Researcher: The target is the bacterial small ribosomal subunit protein bS6: MPAHFTGVSVERSAMRKYELVVLLHPDLEIDVDTPITKIESIITNAGGTVTKKDNWGKRKLAYKIRKQDFAVYVCFDLMVEPAKVAKIENDILLTEEIMRHIIVATTATEPVAEDKKDEKKTDKKEVKEEVEEKEGK

The starting binder is a nanobody, numbered sequentially rather than by an antibody scheme: QVQLQESGGGLVQSGGSLRLSCAASRNIISRLGVGWYRQAPGNQRELVASITRSGTTKYVDSVKGRFTISRDIAENTVYLQMNSLNPEDTAVYYCKGVDTLPRGFDSYWGKGTQVTVSS

Co-folded model of the target and the binder:
């Protein structure tokens, strides 16, 4: 690395908020804690932090995935450097319990909460305004 | 090869009780998450109670307070105590075991035991 580059105080890489949804094989509805722990380890091994996890339960699929009609949906909110997302995805692909995954960035880089709050607040505000307008008529 | 075998089904009057057993062919119950499922004619097989490898239990709302899942590691068996049975509980009951491995998982089904609750 050039010396002038090392003379600059470089902040830690910006952490960004992501939402990860995994679709687990339906047999795992009996014991979801074990695959959840594997996924948390995948995230922390990439330098990320899990900020929320939510087991949505077994749900019917619109089309078969790995010949299954159902999956157990688990949603994670996490903070991680964008450069490390590919490692998380590669490790997920090696995890047989996970039939499908989707990971998306939610907003610009922030420590936490602001991105999720803004997104949910906007959605809730729009819904409330529509309901109130209808009721006012 | 792991085999699960249910027993304890039969005919019982409404309000009665039955205890189902799920025995493993190997000493493996301590490694398994185990679930009891039931399937009534014309319906899909549905989970009613489960116990995780660590011992956490879960129940569907329709059986809470009436059914109790438990296990006896020394007997290598998981039980489903069913109290206050009603005709809607009539079904074939199956146990399923899930063995989570470092790289993947295995699952095993029992052959089922019939429970019939007469009015």

How does it sit?

Modeller: All structures and outcomes here are computed, so they are plausible but untested. The nanobody lies against an acidic, largely helical patch. Its framework Y37 and L47 meet target E29, while CDR2 reaches target I30 and D31. In CDR3, K96 forms a salt bridge with target D27, F105 rests against target H25, D27, L28 and E97, and the backbone hydrogen-bonds to target K38. This design is our initial template.

Researcher: What do V34L, R53G and T100I do together? V34 in CDR1 grazes target I30, R53 in CDR2 has a backbone hydrogen bond to target D31, and T100 in CDR3 touches target T34.

Modeller: Predicted binding is about the same, so the template stays. L34 still grazes target I30, G53 has no lasting contact, and I100 spreads across target L28, D31 and T34. A gain and a loss may cancel.

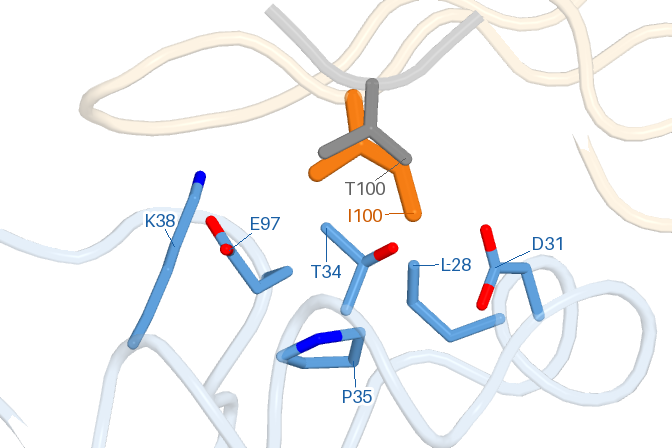
T100I near target L28, D31 and T34, with the old side chain gray, the new one orange and target residues blue. These views use one predicted model apiece and draw its polar contacts as dashes; the text goes by what most predictions agree on, which may be fewer bonds.

Researcher: And T100I with G104S and S107T, all in CDR3? T100 touches target T34, G104 skims target K38, E96 and E97, and S107 hydrogen-bonds to target D27.

Modeller: Predicted affinity rises, and this candidate becomes the template. I100 covers target L28, D31, T34 and P35, S104 stays peripheral, and T107 keeps the bond. Binder T56 and the F105 backbone gain hydrogen bonds to target D33 and E96, respectively. Isoleucine's larger nonpolar surface may help, though the substitutions share the credit.

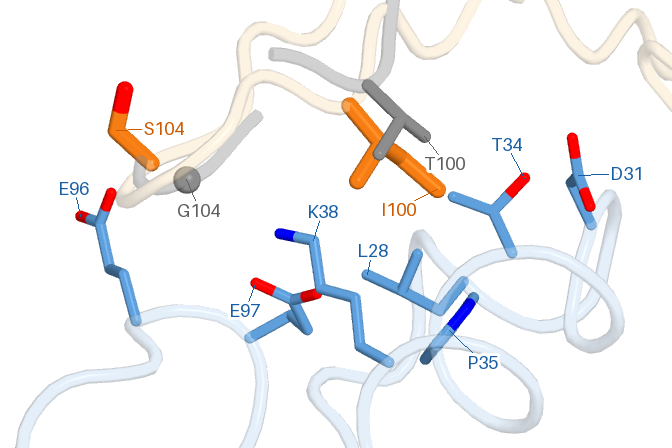
T100I and G104S with target L28, T34, P35 and E96.

Researcher: What about S50F, K96I, R103F and F105Q? S50 in CDR2 touches target I30, and K96 pairs with target D27. The backbones of R103 and F105 bond to target E96.

Modeller: Predicted binding is far weaker, and no reliable pose emerges. Removing both a salt bridge and an aromatic contact could explain it.

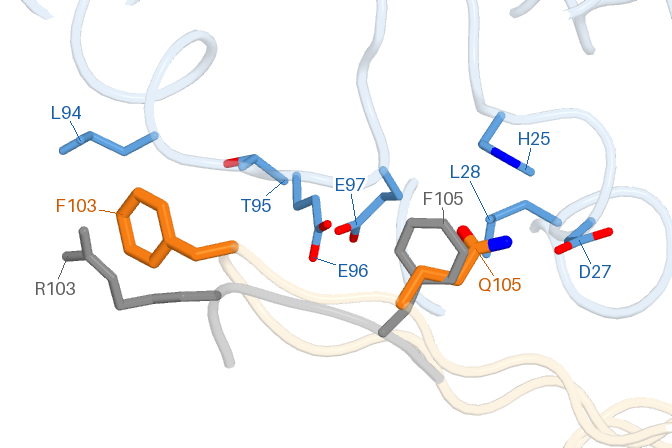
R103F and F105Q overlaid on the earlier pose, near target H25, L28 and E96.

Researcher: How do V34G and G35S in CDR1 fare with G97K in CDR3? Each original residue only brushes target I30.

Modeller: They are computed to be highly unfavorable, leaving the binder's placement uncertain. Such light contacts don't explain that; the nanobody's own fold may be disturbed.

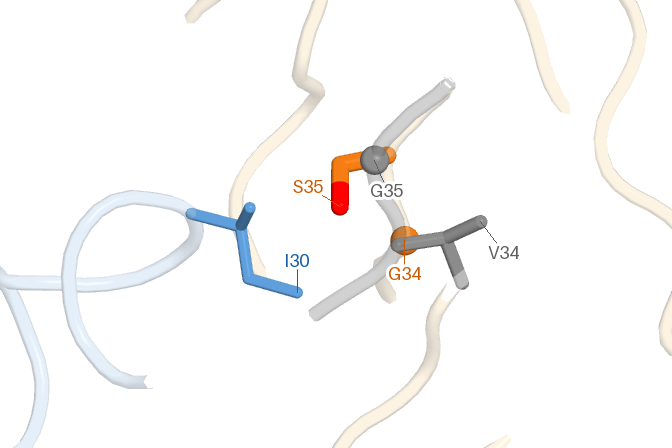
G35S and V34G overlaid on the earlier pose, beside target I30.

Researcher: Take L101F, R103D, F105Y and T107N. The L101 backbone bonds to target K38, those of R103 and F105 to target E96, and T107 bonds to target D27.

Modeller: Predicted affinity falls sharply. F101 and N107 keep their bonds, and Y105 adds hydrogen bonds to target H25 and D27, but D103 loses the backbone pairing with target E96. Aspartate may be repelled by that acidic neighbor.

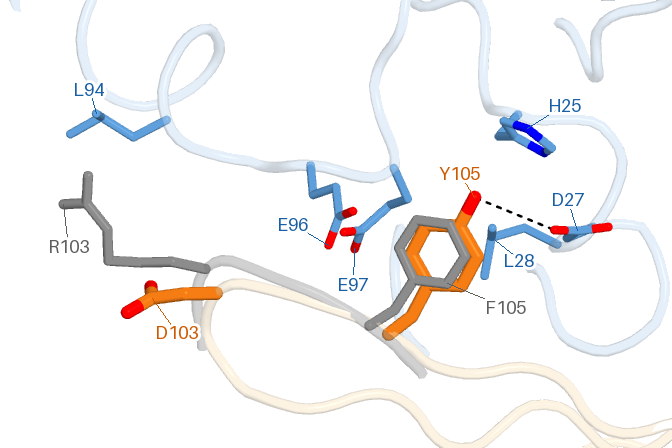
F105Y and R103D with target H25, D27 and E96.

Researcher: What happens with P102L and R103G? The original backbones bond to target K38 and E96, respectively.

Modeller: The pair is predicted to weaken binding. L102 keeps its bond, G103 does not, and binder I100 loses target D31 and P35. Removing proline and adding glycine probably loosens the loop.

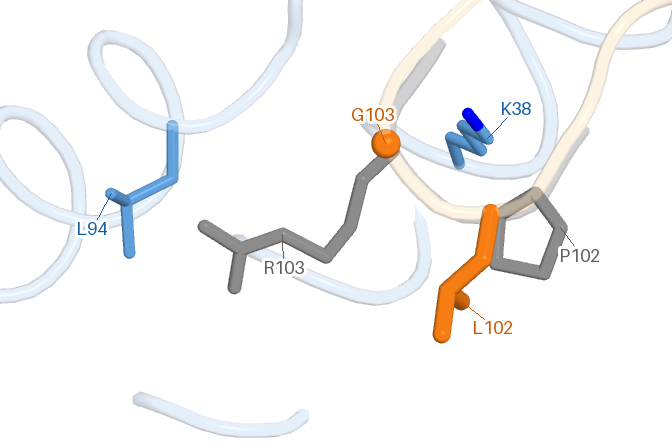
R103G and P102L with target K38 and L94.

Researcher: And S54L and K58D in CDR2, with I100L and F105G? S54 hydrogen-bonds to target D33, K58 grazes target N55, and I100 and F105 both lie against the patch around target L28.

Modeller: Predicted binding is much weaker, with no dependable pose. Losing the F105 ring is a plausible cause, but any of these substitutions could contribute.

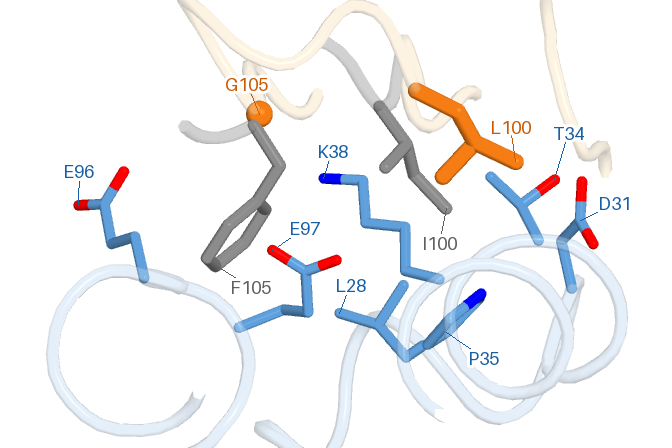
I100L and F105G overlaid on the earlier pose, near target L28, T34 and E97.

Researcher: What of G33S in CDR1 and T52N in CDR2? G33 skims target I30 and D31, while T52 touches target D31 and hydrogen-bonds to target D33.

Modeller: Predicted binding is stronger, making this the template. S33 settles against target I30 and D31, hydrogen-bonding to the latter. N52 still touches target D31, but its bond to target D33 goes, as do the bonds from binder R53 and T56. The new hydroxyl beside a carboxylate may outweigh those losses.

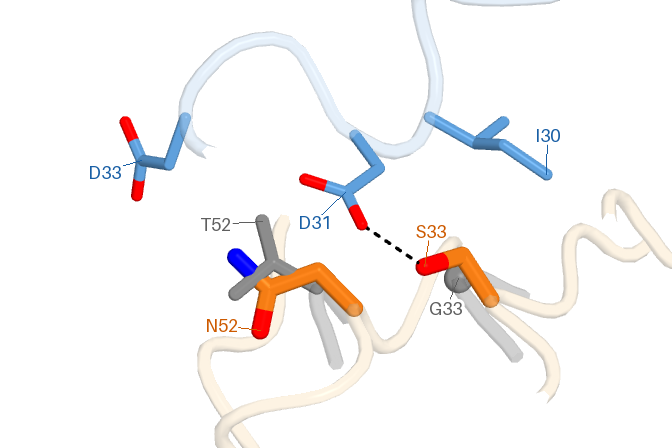
T52N and G33S with target I30, D31 and D33.

Researcher: How about S104K and T107H? S104 now rests against target E96, and T107 bonds to target D27.

Modeller: These are predicted to weaken binding greatly. H107 keeps the bond, but K104 hardly reaches target E96, and binder R103 loses its backbone pairing there. The larger side chains may displace the loop, despite lysine's complementary charge.

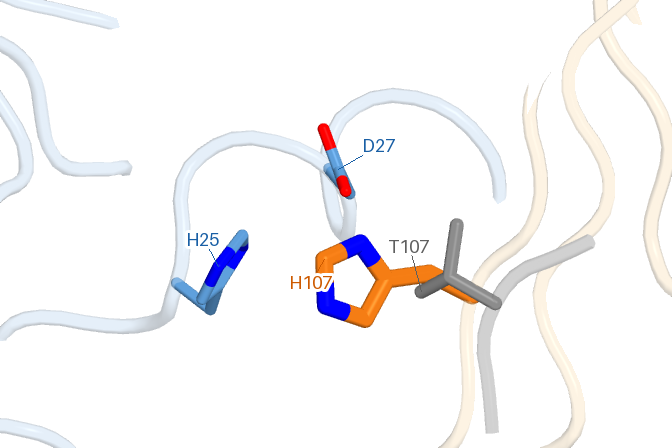
T107H with target H25 and D27.

Researcher: Consider S33N, L101H and R103K. S33 bonds to target D31, and the L101 and R103 backbones bond to target K38 and E96.

Modeller: Predicted affinity falls steeply. N33 preserves serine's contacts, but both backbone bonds disappear, and binder L47 and V98 come off target I30. CDR3 probably shifts, even with the charge at 103 retained.

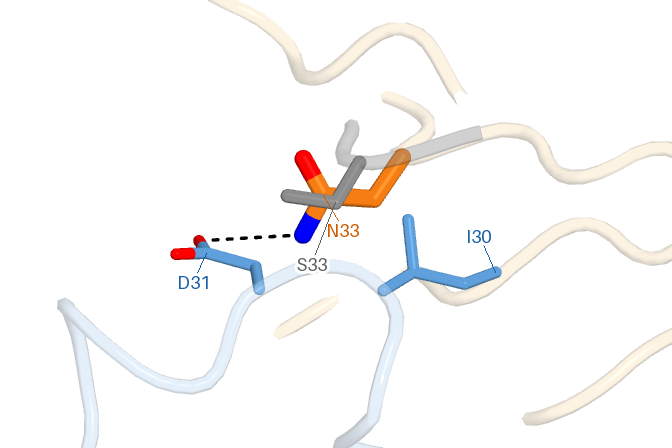
S33N with target I30 and D31.

Researcher: What follows from R53D and S104G? R53 now only brushes target D31, and S104 touches target E96.

Modeller: That candidate is computed to be strongly unfavorable. D53 puts a negative charge near target D31, G104 makes only faint contact, and binder R103 and F105 lose their backbone bonds to target E96. Repulsion and added flexibility may both contribute.

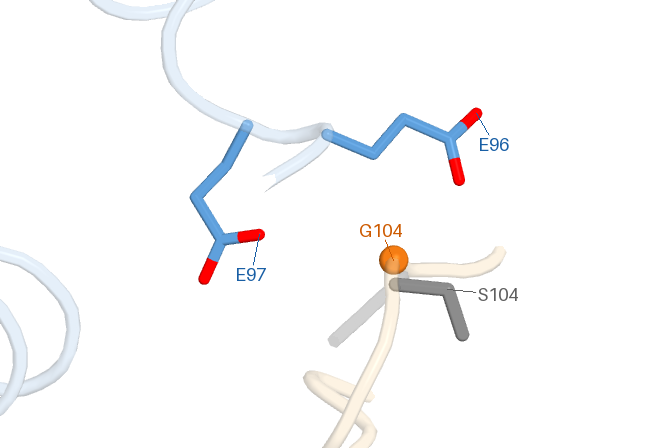
S104G with target E96 and E97.

Researcher: And N52Q, R53K, D99E and L101F? N52 touches target D31 and R53 grazes it. In CDR3, D99 has no lasting target contact, and the L101 backbone bonds to target K38.

Modeller: The set is predicted to strengthen binding and becomes the template. Q52 spans target D31 and D33, and binder R103 gains contact with target L94. K53, E99 and F101 behave like their predecessors. Glutamine's extra reach may help, though its effect isn't isolated.

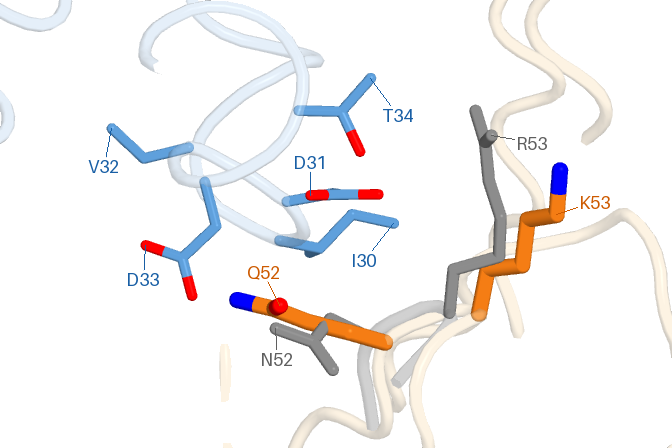
N52Q and R53K with target D31 and D33.

Researcher: What do I100T and F101G do? I100 covers target L28, D31 and T34, and the F101 backbone bonds to target K38.

Modeller: Predicted affinity falls. G101 keeps the bond, but T100 reaches only target T34. This suggests isoleucine fills the site better, although glycine may also loosen the loop.

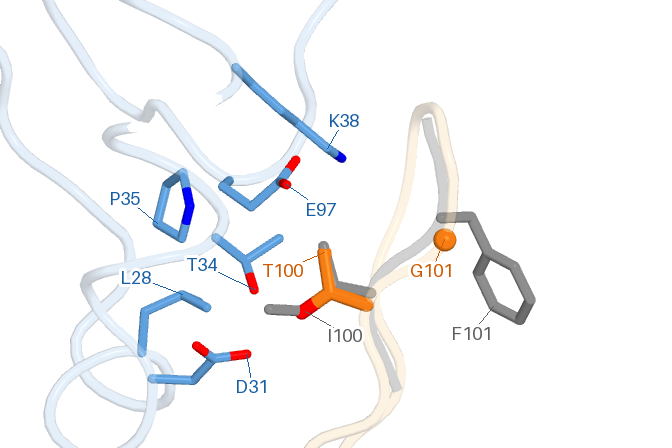
I100T and F101G with target L28, D31, T34 and K38.

Researcher: How do V98Q, F101R and P102F fare? V98 in CDR3 touches target D27 and I30, and the other two bond through their backbones to target K38.

Modeller: They are computed to be unfavorable. Both bonds persist and Q98 adds target L28, so the contacts don't explain it. A polar amide among nonpolar residues, or losing proline's rigidity, might be costly.

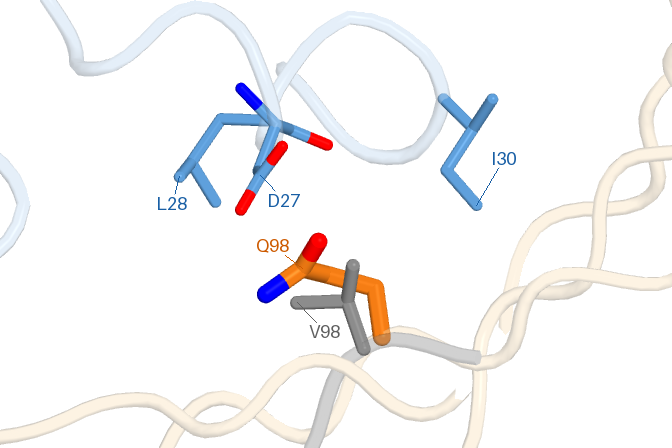
V98Q with target D27, L28 and I30.

Researcher: What about S50E and S104F? The serines lie against target I30 and E96, respectively.

Modeller: Predicted binding is weaker. Both replacements keep those contacts, but binder Q52 loses target D31 and D33. Glutamate may push CDR2 away from this acidic stretch.

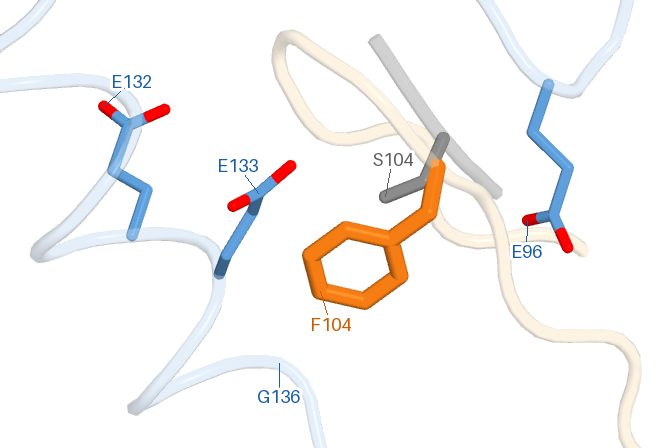
S104F with the old binder overlaid on the new pose, near target E96, E132, E133 and G136.

Researcher: Which design comes out best overall?

Modeller: The template carrying G33S, T52Q, R53K, D99E, T100I, L101F, G104S and S107T. Its predicted binding is far stronger than the starting design's, and its interface is modelled with confidence: QVQLQESGGGLVQSGGSLRLSCAASRNIISRLSVGWYRQAPGNQRELVASIQKSGTTKYVDSVKGRFTISRDIAENTVYLQMNSLNPEDTAVYYCKGVEIFPRSFDTYWGKGTQVTVSS

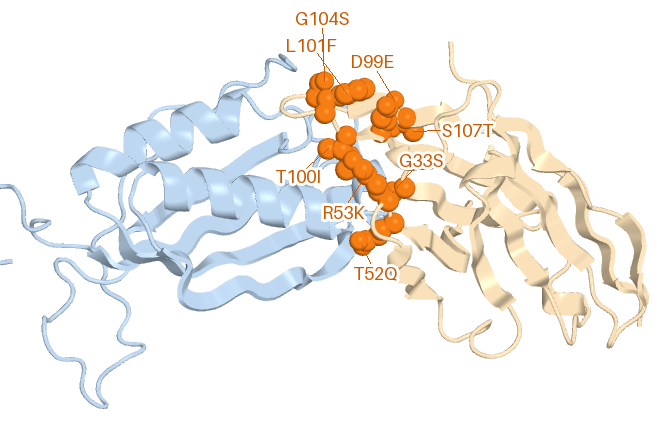
The final complex, with the target pale blue, the binder pale orange and side chains that differ from the start as orange spheres.

Researcher: What does this target want from a binder?

Modeller: The predictions favor nonpolar cover for target L28 and I30, supplied by binder L47, V98, I100 and the F105 ring. Around that, they favor polar partners for the target's acids: binder K96 and T107 for D27, binder Y37 for E29, and binder S33 and Q52 for D31. They also favor a CDR3 shape that lets the backbone at 101 and 102 bond to target K38, and at 103 and 105 to target E96. Binder P102, R103 and a small serine at 104 probably support that shape.

They disfavor new acidic side chains at binder positions 50, 53 and 103, bulk at 104, and new glycines along the CDR3 tip. Every candidate that replaces R103 has weaker predicted binding. Since the substitutions all come in groups, each of these preferences remains an inference.